# Editing a minibinder against a CaMKII association domain

The target was a eukaryotic protein containing the association domain of calcium/calmodulin-dependent protein kinase II (CaMKII).

Target sequence: MSPNNVETELIELNQKLLNGIAAGNYELYESLIDASITCFEPEAVGHLVEGHEFHKYYFDLPTSSNPVNTTMVRPHVRLLGEDAAVVCYARLTQTLDEDGAPTTAFCEETRVWQKVAGLWKNVHVHRSVN

Starting minibinder: MRDRLSEREREELERMLRELVRRFLGADLEVHRVYVRDGRLVFAAGRARGPDFDNRLLIIARRDRDGEILSALIIWYDEREREQRFKKVKVRER

Backbone model:
Amino acid sequence: MSPNNVETELIELNQKLLNGIAAGNYELYESLIDASITCFEPEAVGHLVEGHEFHKYYFDLPTSSNPVNTTMVRPHVRLLGEDAAVVCYARLTQTLDEDGAPTTAFCEETRVWQKVAGLWKNVHVHRSVN
Amino acid sequence: MRDRLSEREREELERMLRELVRRFLGADLEVHRVYVRDGRLVFAAGRARGPDFDNRLLIIARRDRDGEILSALIIWYDEREREQRFKKVKVRER
């Protein structure tokens, strides 16, 4: 049952990360990512972004107070030994537009998690939109 | 969500980005892509060249409701130092 417990833990950590991003909670985000995280983002096509500065700029911007729901669709965890894992899913983000109408955004994500000093940290993300 | 840009709007954004890069980096920016998200966030990629600068750039900028750039983060990879570099610029206080 140990692999199922680790897979469940990683799904929960990944959901917590996504919720923190949606809430603009930089302290939570920073606690779950590695300081030298690498990122492929649709906003940065052609560039591998390293570290926090790209995302900190976003977190420092004014945010909407509209409620946000983030769903991982069919998350899959692939364990790479005891200290690393890949978590893959489609991501649905549901919120309200400026008129109060529901909207849904979609992307696909691959996140690599690694134990760093006994704690799981997100060390890489690849986000793509269609 | 990416906003739709008219050709005129895209040209104006590109002009502003070229001015920003010239002002803060002393370089001439060739814009390869630009788009807007949520009306106020500008994302751009391109290449900037100057006397001591020749790099591909990623730019994220925030603008006010009049479309003027308030601040930006400029990112490039320094091939000689093998290091990602950042320059945060503030164009206007408010």

Every structure and every change in binding described here came from computation, not from measurement.

## Contacts along the target's E53–Y58 helix

The first variant was L41→I/R56→N/F86→S, and its predicted binding was stronger than the starting design's. On the binder's second strand, I41 packed against target Y58 and L61 just as leucine had, while position 56 still only grazed the target. On the fifth strand, F86 had leaned on target E53, whereas S86 hydrogen-bonded to it, and binder L73 now packed against E53 too. A hydroxyl plausibly suited that carboxylate better than a phenyl ring, though no edit was tested alone. All three were carried forward, making this variant the incumbent, the best design so far.

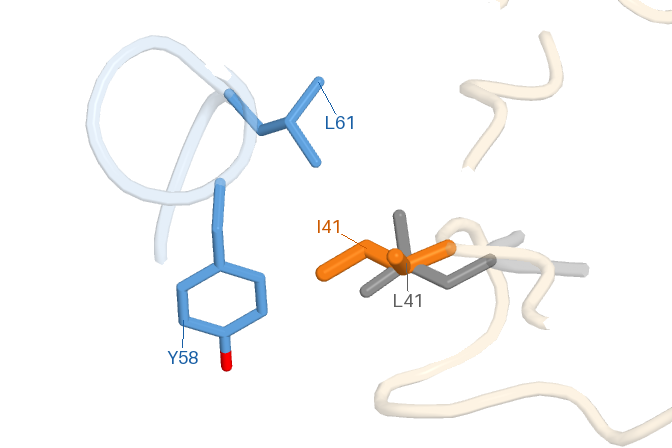
Binder edit L41→I beside target Y58 and L61, with the old side chain in gray, the new one in orange and target residues in blue. Each close-up shows one of several predicted models, with close polar atoms joined by dashes; the text follows the consensus of the predictions, so the two can differ.

With I60→K in place, modelled binding was far weaker than the incumbent's. I60, on the third strand, had packed against target F54, Y57 and Y58, and the lysine variant could not be placed reliably on the target. The likely problem was the cost of burying a charge among aromatic rings, so isoleucine stayed.

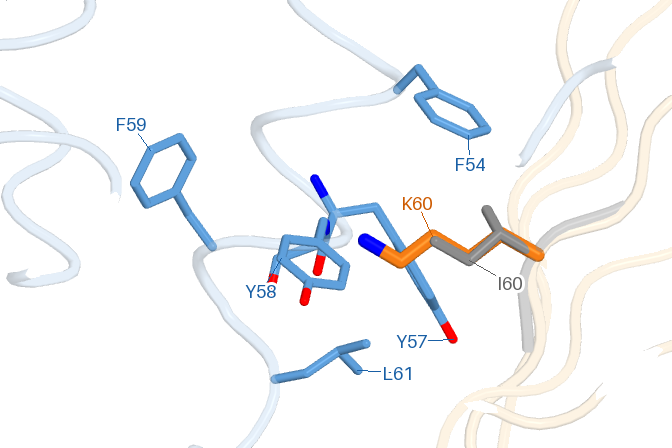
I60→K, laid onto the earlier design's pose, with target F54, Y57, Y58, F59 and L61.

## Around the target's E43 and H47

The R37→F/L57→F change was predicted to hurt binding badly and was dropped. R37, on the first strand, had made a salt bridge with target E43 and a hydrogen bond to target Y58, although it also lay near the like-charged target R127. Binder L57 had hydrogen-bonded to target H47 through its backbone. Phenylalanine could not replace arginine's polar interactions, but with two edits and no dependable model of the complex, I couldn't assign the blame.

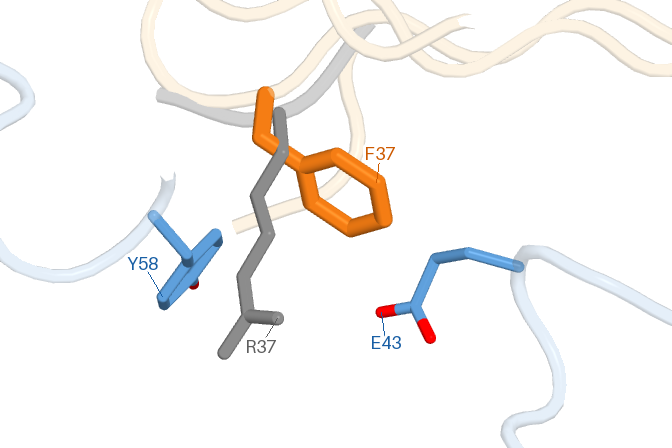
R37→F shown with target E43 and Y58.

I'd call R37→G/F43→H a predicted loser against the incumbent. Glycine gave up both of R37's polar interactions. On the second strand, H43 kept phenylalanine's packing against target E43 and Y58 and added a hydrogen bond to Y58, but no longer reached target F54. Binder I41 also lost target Y58, and binder R62 lost target P62. The new hydrogen bond apparently did not cover those losses, and neither edit was kept.

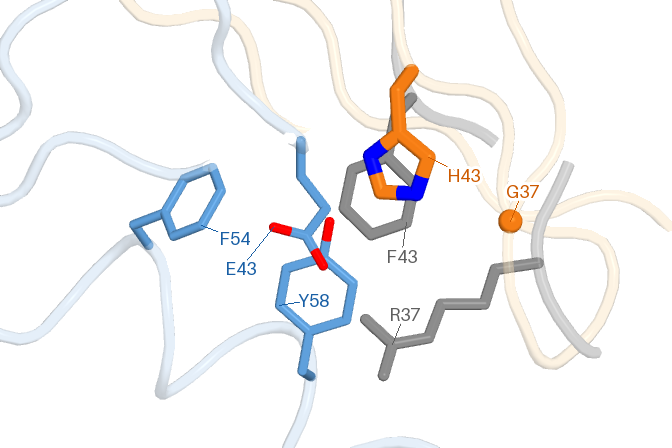
F43→H and R37→G near target E43, F54 and Y58.

The L58→Y variant bound less well than the incumbent in the model. Binder L58, on the third strand, had nestled against target A44, H47 and F54. Tyrosine retained those partners and also reached target V49, so the contacts alone did not explain the loss. My guess was that a large, rigid ring fitted the space less comfortably, and leucine remained.

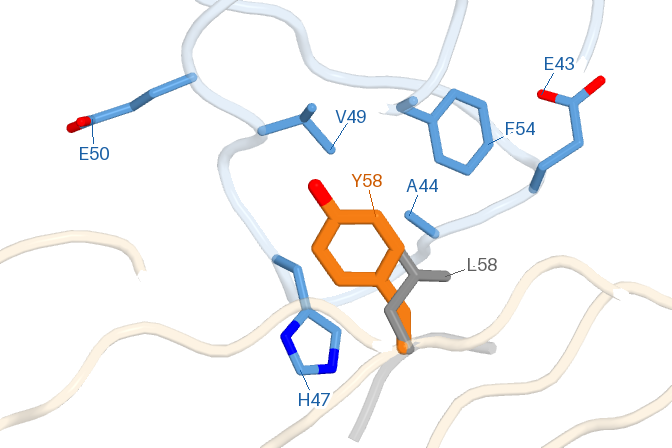
L58→Y among target E43, A44, H47, V49, E50 and F54.

## Across the binder's sheet

For R2→G/R33→K/L73→F, the expectation was far weaker binding than the incumbent's. Binder R2, in a loop, had made no lasting contact, while R33 on the first strand had packed against target V45, and L73 on the fourth against target E53 and Y57. No convincing bound arrangement emerged for the variant. A ring at 73 might have crowded the target helix, but the other edits could also have contributed, and all were discarded.

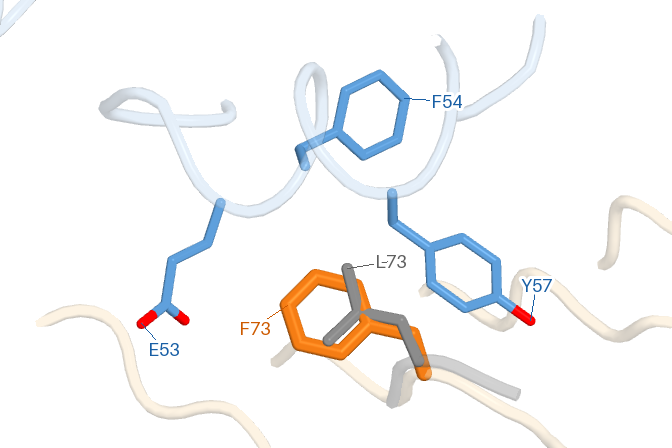
L73→F next to target E53, F54 and Y57.

With F43→L alone, predicted binding fell below the incumbent's. Binder F43 had spanned target E43, F54 and Y58, whereas leucine touched only E43. Being hydrophobic was evidently not enough here. Both leucine and the earlier histidine lost F54, which suggested that the reach of the full phenyl ring mattered, and F43 was retained.

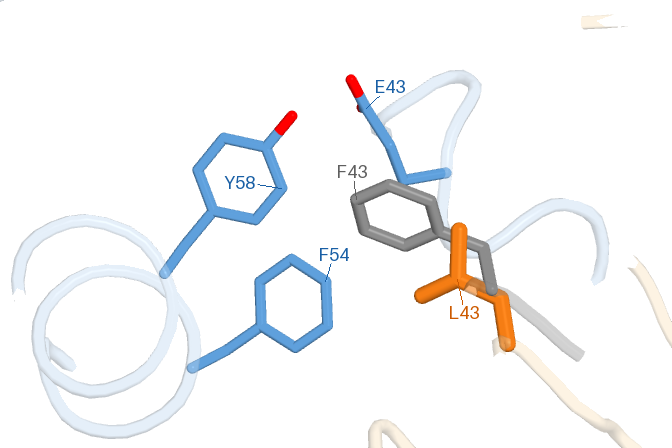
F43→L with target E43, F54 and Y58.

The I60→M/R62→Y change helped predicted binding greatly. Both sites lay on the third strand, and both kept their partners. M60 packed against target F54, Y57 and Y58, while Y62 preserved the backbone hydrogen bond to target Y57 and the packing against target L61 and P62. Elsewhere, binder R37 gained packing against target E43.

Such similar contacts did little to explain so large a gain. Flexible methionine may have settled better among the aromatic rings, and tyrosine may have offered the leucine and proline a better surface than charged arginine had. The two could not be credited separately, and both went into the new incumbent.

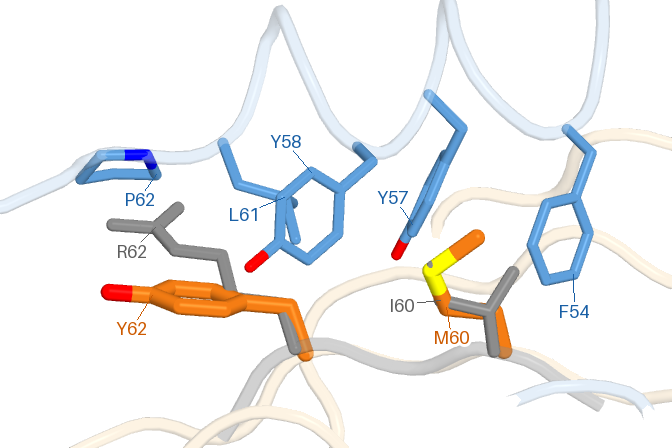
I60→M and R62→Y against target F54, Y57, Y58, L61 and P62.

I'd call R37→K/N56→Y roughly neutral for predicted binding. K37 lost arginine's salt bridge and packing with target E43 but hydrogen-bonded to target Y58. On the third strand, Y56 packed against target H47, which asparagine had only brushed. The gains may have offset the losses, or neither may have mattered much. The incumbent stayed as it was.

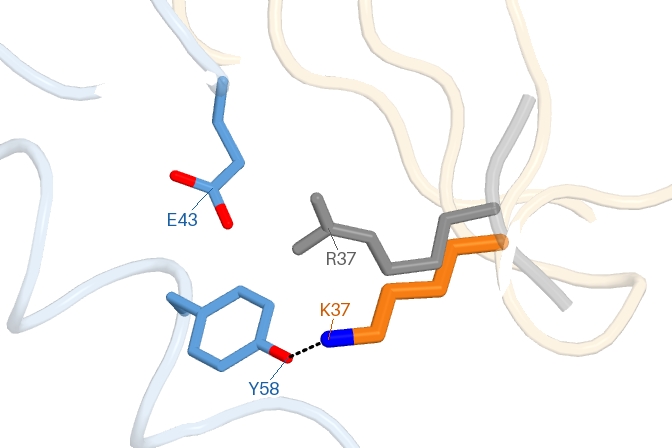
R37→K beside target E43 and Y58.

The L58→F variant was modelled as binding less well than the incumbent. Phenylalanine kept target A44, H47 and F54 and added target E43, but binder F43 lost its packing on target F54, and binder L73 lost target E53. Together with the tyrosine result, this suggested that a ring was too bulky here and could gain contacts at its neighbours' expense. Leucine stayed again.

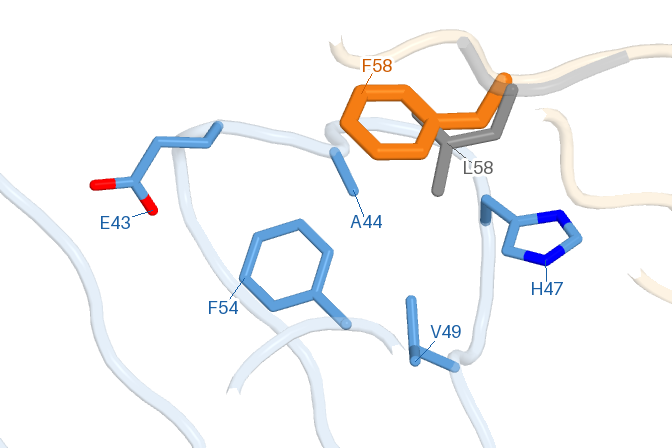
L58→F surrounded by target E43, A44, H47, V49 and F54.

## The binder's first helix

For E14→R, we'd expect stronger binding than the incumbent's. Neither residue at this position in the binder's first helix made steady contact with the target. The only new contact was binder M1 packing against target P42, which did not clearly account for the gain. Swapping a negative charge for a positive one might have suited a target face carrying E43, E50 and E53, or shifted the binder's N-terminus. R14 was carried forward into the new incumbent.

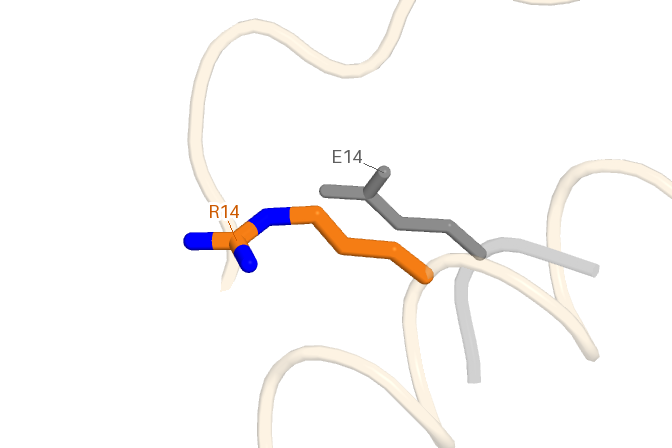
E14→R on the binder, with no target residue close enough to be drawn.

## The central strands and the target's P42–E50 loop

With L58→V/Y62→K/L73→I in place, computed binding was far weaker than the incumbent's, and the model offered no trustworthy complex. Binder L58 had packed against target A44, H47 and F54, Y62 against target L61 and P62, and L73 against target E53 and Y57. Valine and isoleucine branch close to the backbone and may not have filled the space as leucine did, while lysine replaced a ring with a charge. Those effects could not be separated, and none of the edits was kept.

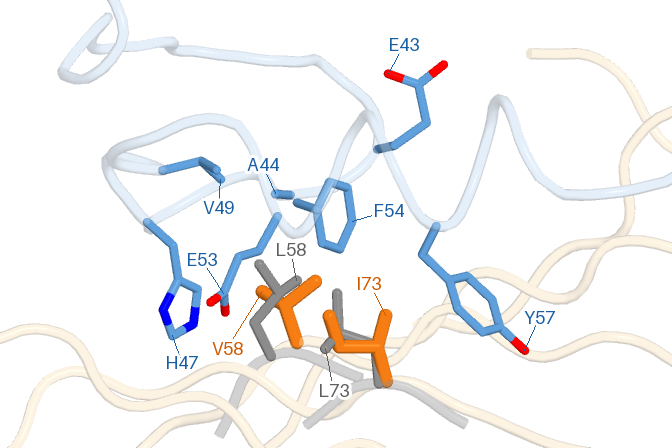
L58→V and L73→I with target E43, A44, H47, V49, E53, F54 and Y57.

The R33→E/A45→V/L58→T change hurt predicted binding and was not adopted. Binder R33 had packed against target V45 and hydrogen-bonded to its backbone, whereas glutamate made no steady contact. On the binder's second strand, valine at 45 packed against target A44 and H47, where alanine had only skimmed H47. T58 kept target A44 and F54 but traded packing on H47 for a hydrogen bond. Binder M1 also lost target P42, and binder R37 came near the like-charged target R127. The new contacts seemed too little to compensate.

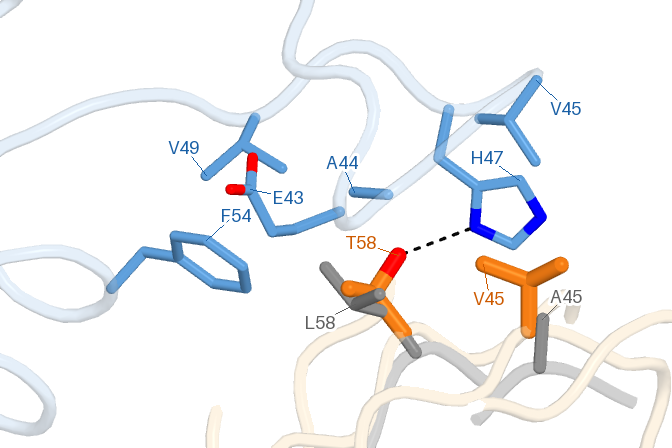
L58→T and A45→V near target E43, A44, V45, H47, V49 and F54.

I'd call R33→E on its own a predicted loser too. The hydrogen bond and packing with target V45 again disappeared, as did the contacts of binder M1 with target P42 and binder F43 with target Y58. Arginine can donate a hydrogen bond to a backbone carbonyl and glutamate cannot, and the added negative charge was probably unwelcome on this acidic face. This edit was enough to cause a loss, so the previous variant said little about its two companions. R33 stayed.

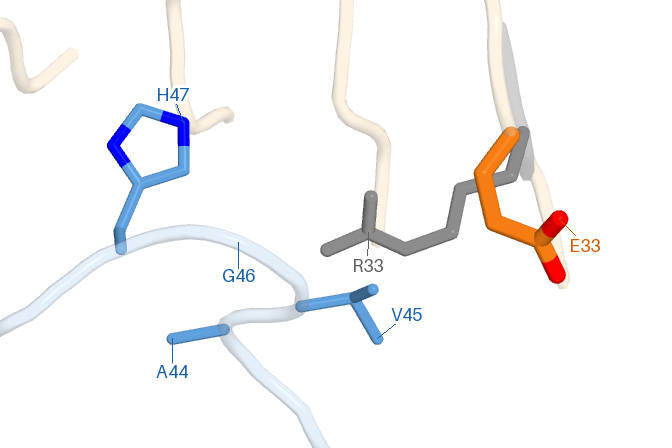
R33→E alongside target A44, V45, G46 and H47.

## The edges of the interface

The I41→V/L58→F/Q84→E variant bound far less well than the incumbent in the model and was set aside. Shorter V41 kept target L61 but lost target Y58, and F58 again added target E43 to leucine's contacts. On the fifth strand, E84 retained glutamine's packing and backbone hydrogen bond with target E50, though it put one acid beside another. Binder S86 lost its hydrogen bond to target E53. L58→F alone had cost less in an earlier background, so the other edits probably added to the damage.

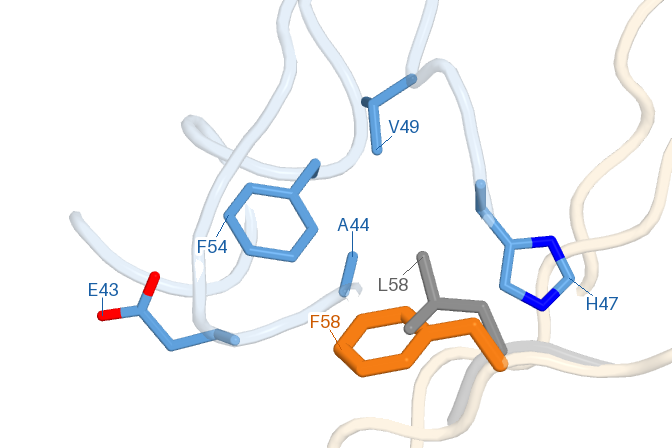
L58→F in this variant, with target E43, A44, H47, V49 and F54.

For I41→F/L57→Y/Y62→M, we'd expect far weaker binding than the incumbent's. Like valine, F41 kept target L61 but lost target Y58. Binder position 57 only grazed target H47 before and after, and M62 retained tyrosine's contacts. Binder Y35 gained hydrogen bonds to the backbone of target P42 and E43, while binder M1 and R37 lost their packing on P42 and E43, respectively. A poor fit at 41 was plausible, but these shifts did not fully explain so large a drop. The incumbent stood.

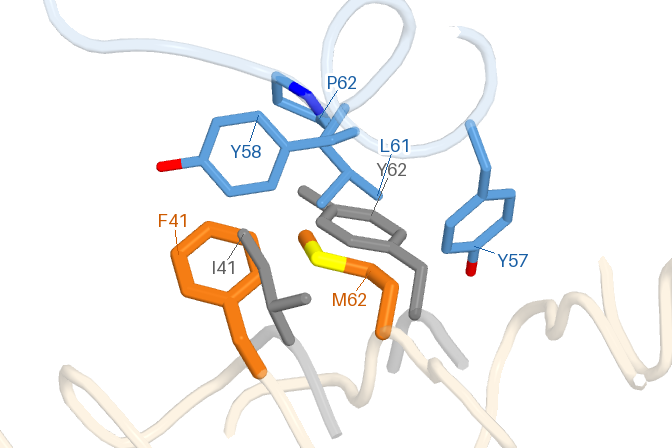
Y62→M and I41→F beside target Y57, Y58, L61 and P62.

With R8→E/Y35→F in place, predicted binding was weaker than the incumbent's. Position 8, in the binder's first helix, made no steady contact either way. On the first strand, F35 packed against target E43 as tyrosine had, and the only contact lost was binder M1 with target P42. The contacts left the cause unclear. Added negative charge would fit the E14→R result in reverse, but the missing hydroxyl could also have mattered, and neither edit was kept.

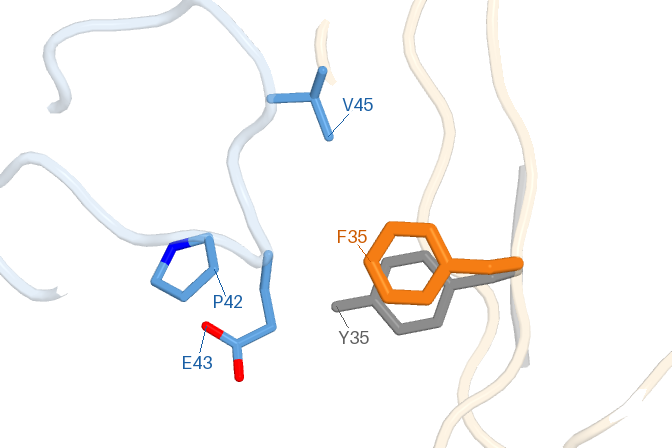
Y35→F near target P42, E43 and V45.

## The interface as a whole

The best design overall carried E14→R/L41→I/R56→N/I60→M/R62→Y/F86→S. It was predicted to bind far better than the starting design, with a confidently modelled interface.

Final sequence: MRDRLSEREREELRRMLRELVRRFLGADLEVHRVYVRDGRIVFAAGRARGPDFDNNLLIMAYRDRDGEILSALIIWYDEREREQRSKKVKVRER

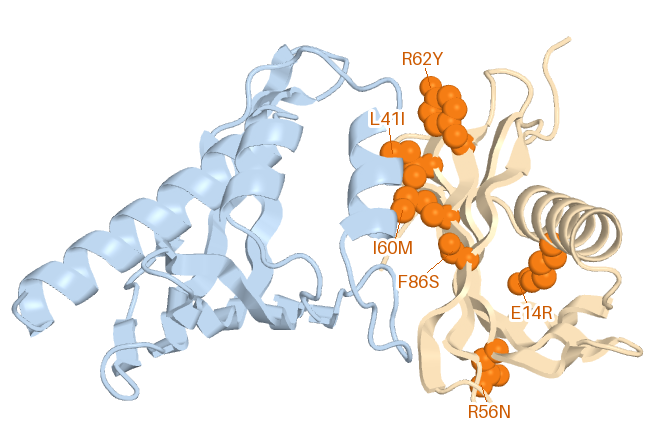
The whole final complex, with the target in pale blue, the binder in pale orange and side chains that differ from the start as orange spheres.

The predictions favored a closely fitted hydrophobic face against target F54, Y57, Y58 and L61. On the binder, that meant phenylalanine at 43, leucine at 58, and methionine at 60 paired with tyrosine at 62, supported by I41, L73 and I75. The backbones of binder residues 62, 71 and 72 also hydrogen-bonded to target Y57.

Around that core, they favored hydrogen-bond donors: binder R33 for the backbone of target V45, Q84 for the backbone of E50, and S86 for E53. Position 37 did best with a basic side chain near target E43 and Y58, with lysine tolerated alongside N56→Y. Arginine also beat glutamate at 14, without touching the target.

The edits the predictions argued against most clearly were lysine at 60, aromatic rings at 58, leucine at 43 and glutamate at 33. Less certainly, since they came only in combinations, they disfavored valine or phenylalanine at 41, smaller side chains at 58, replacing L73, and further acidic residues. Extra contacts at an edited position were not enough by themselves, so the fit of its neighbours was always worth checking.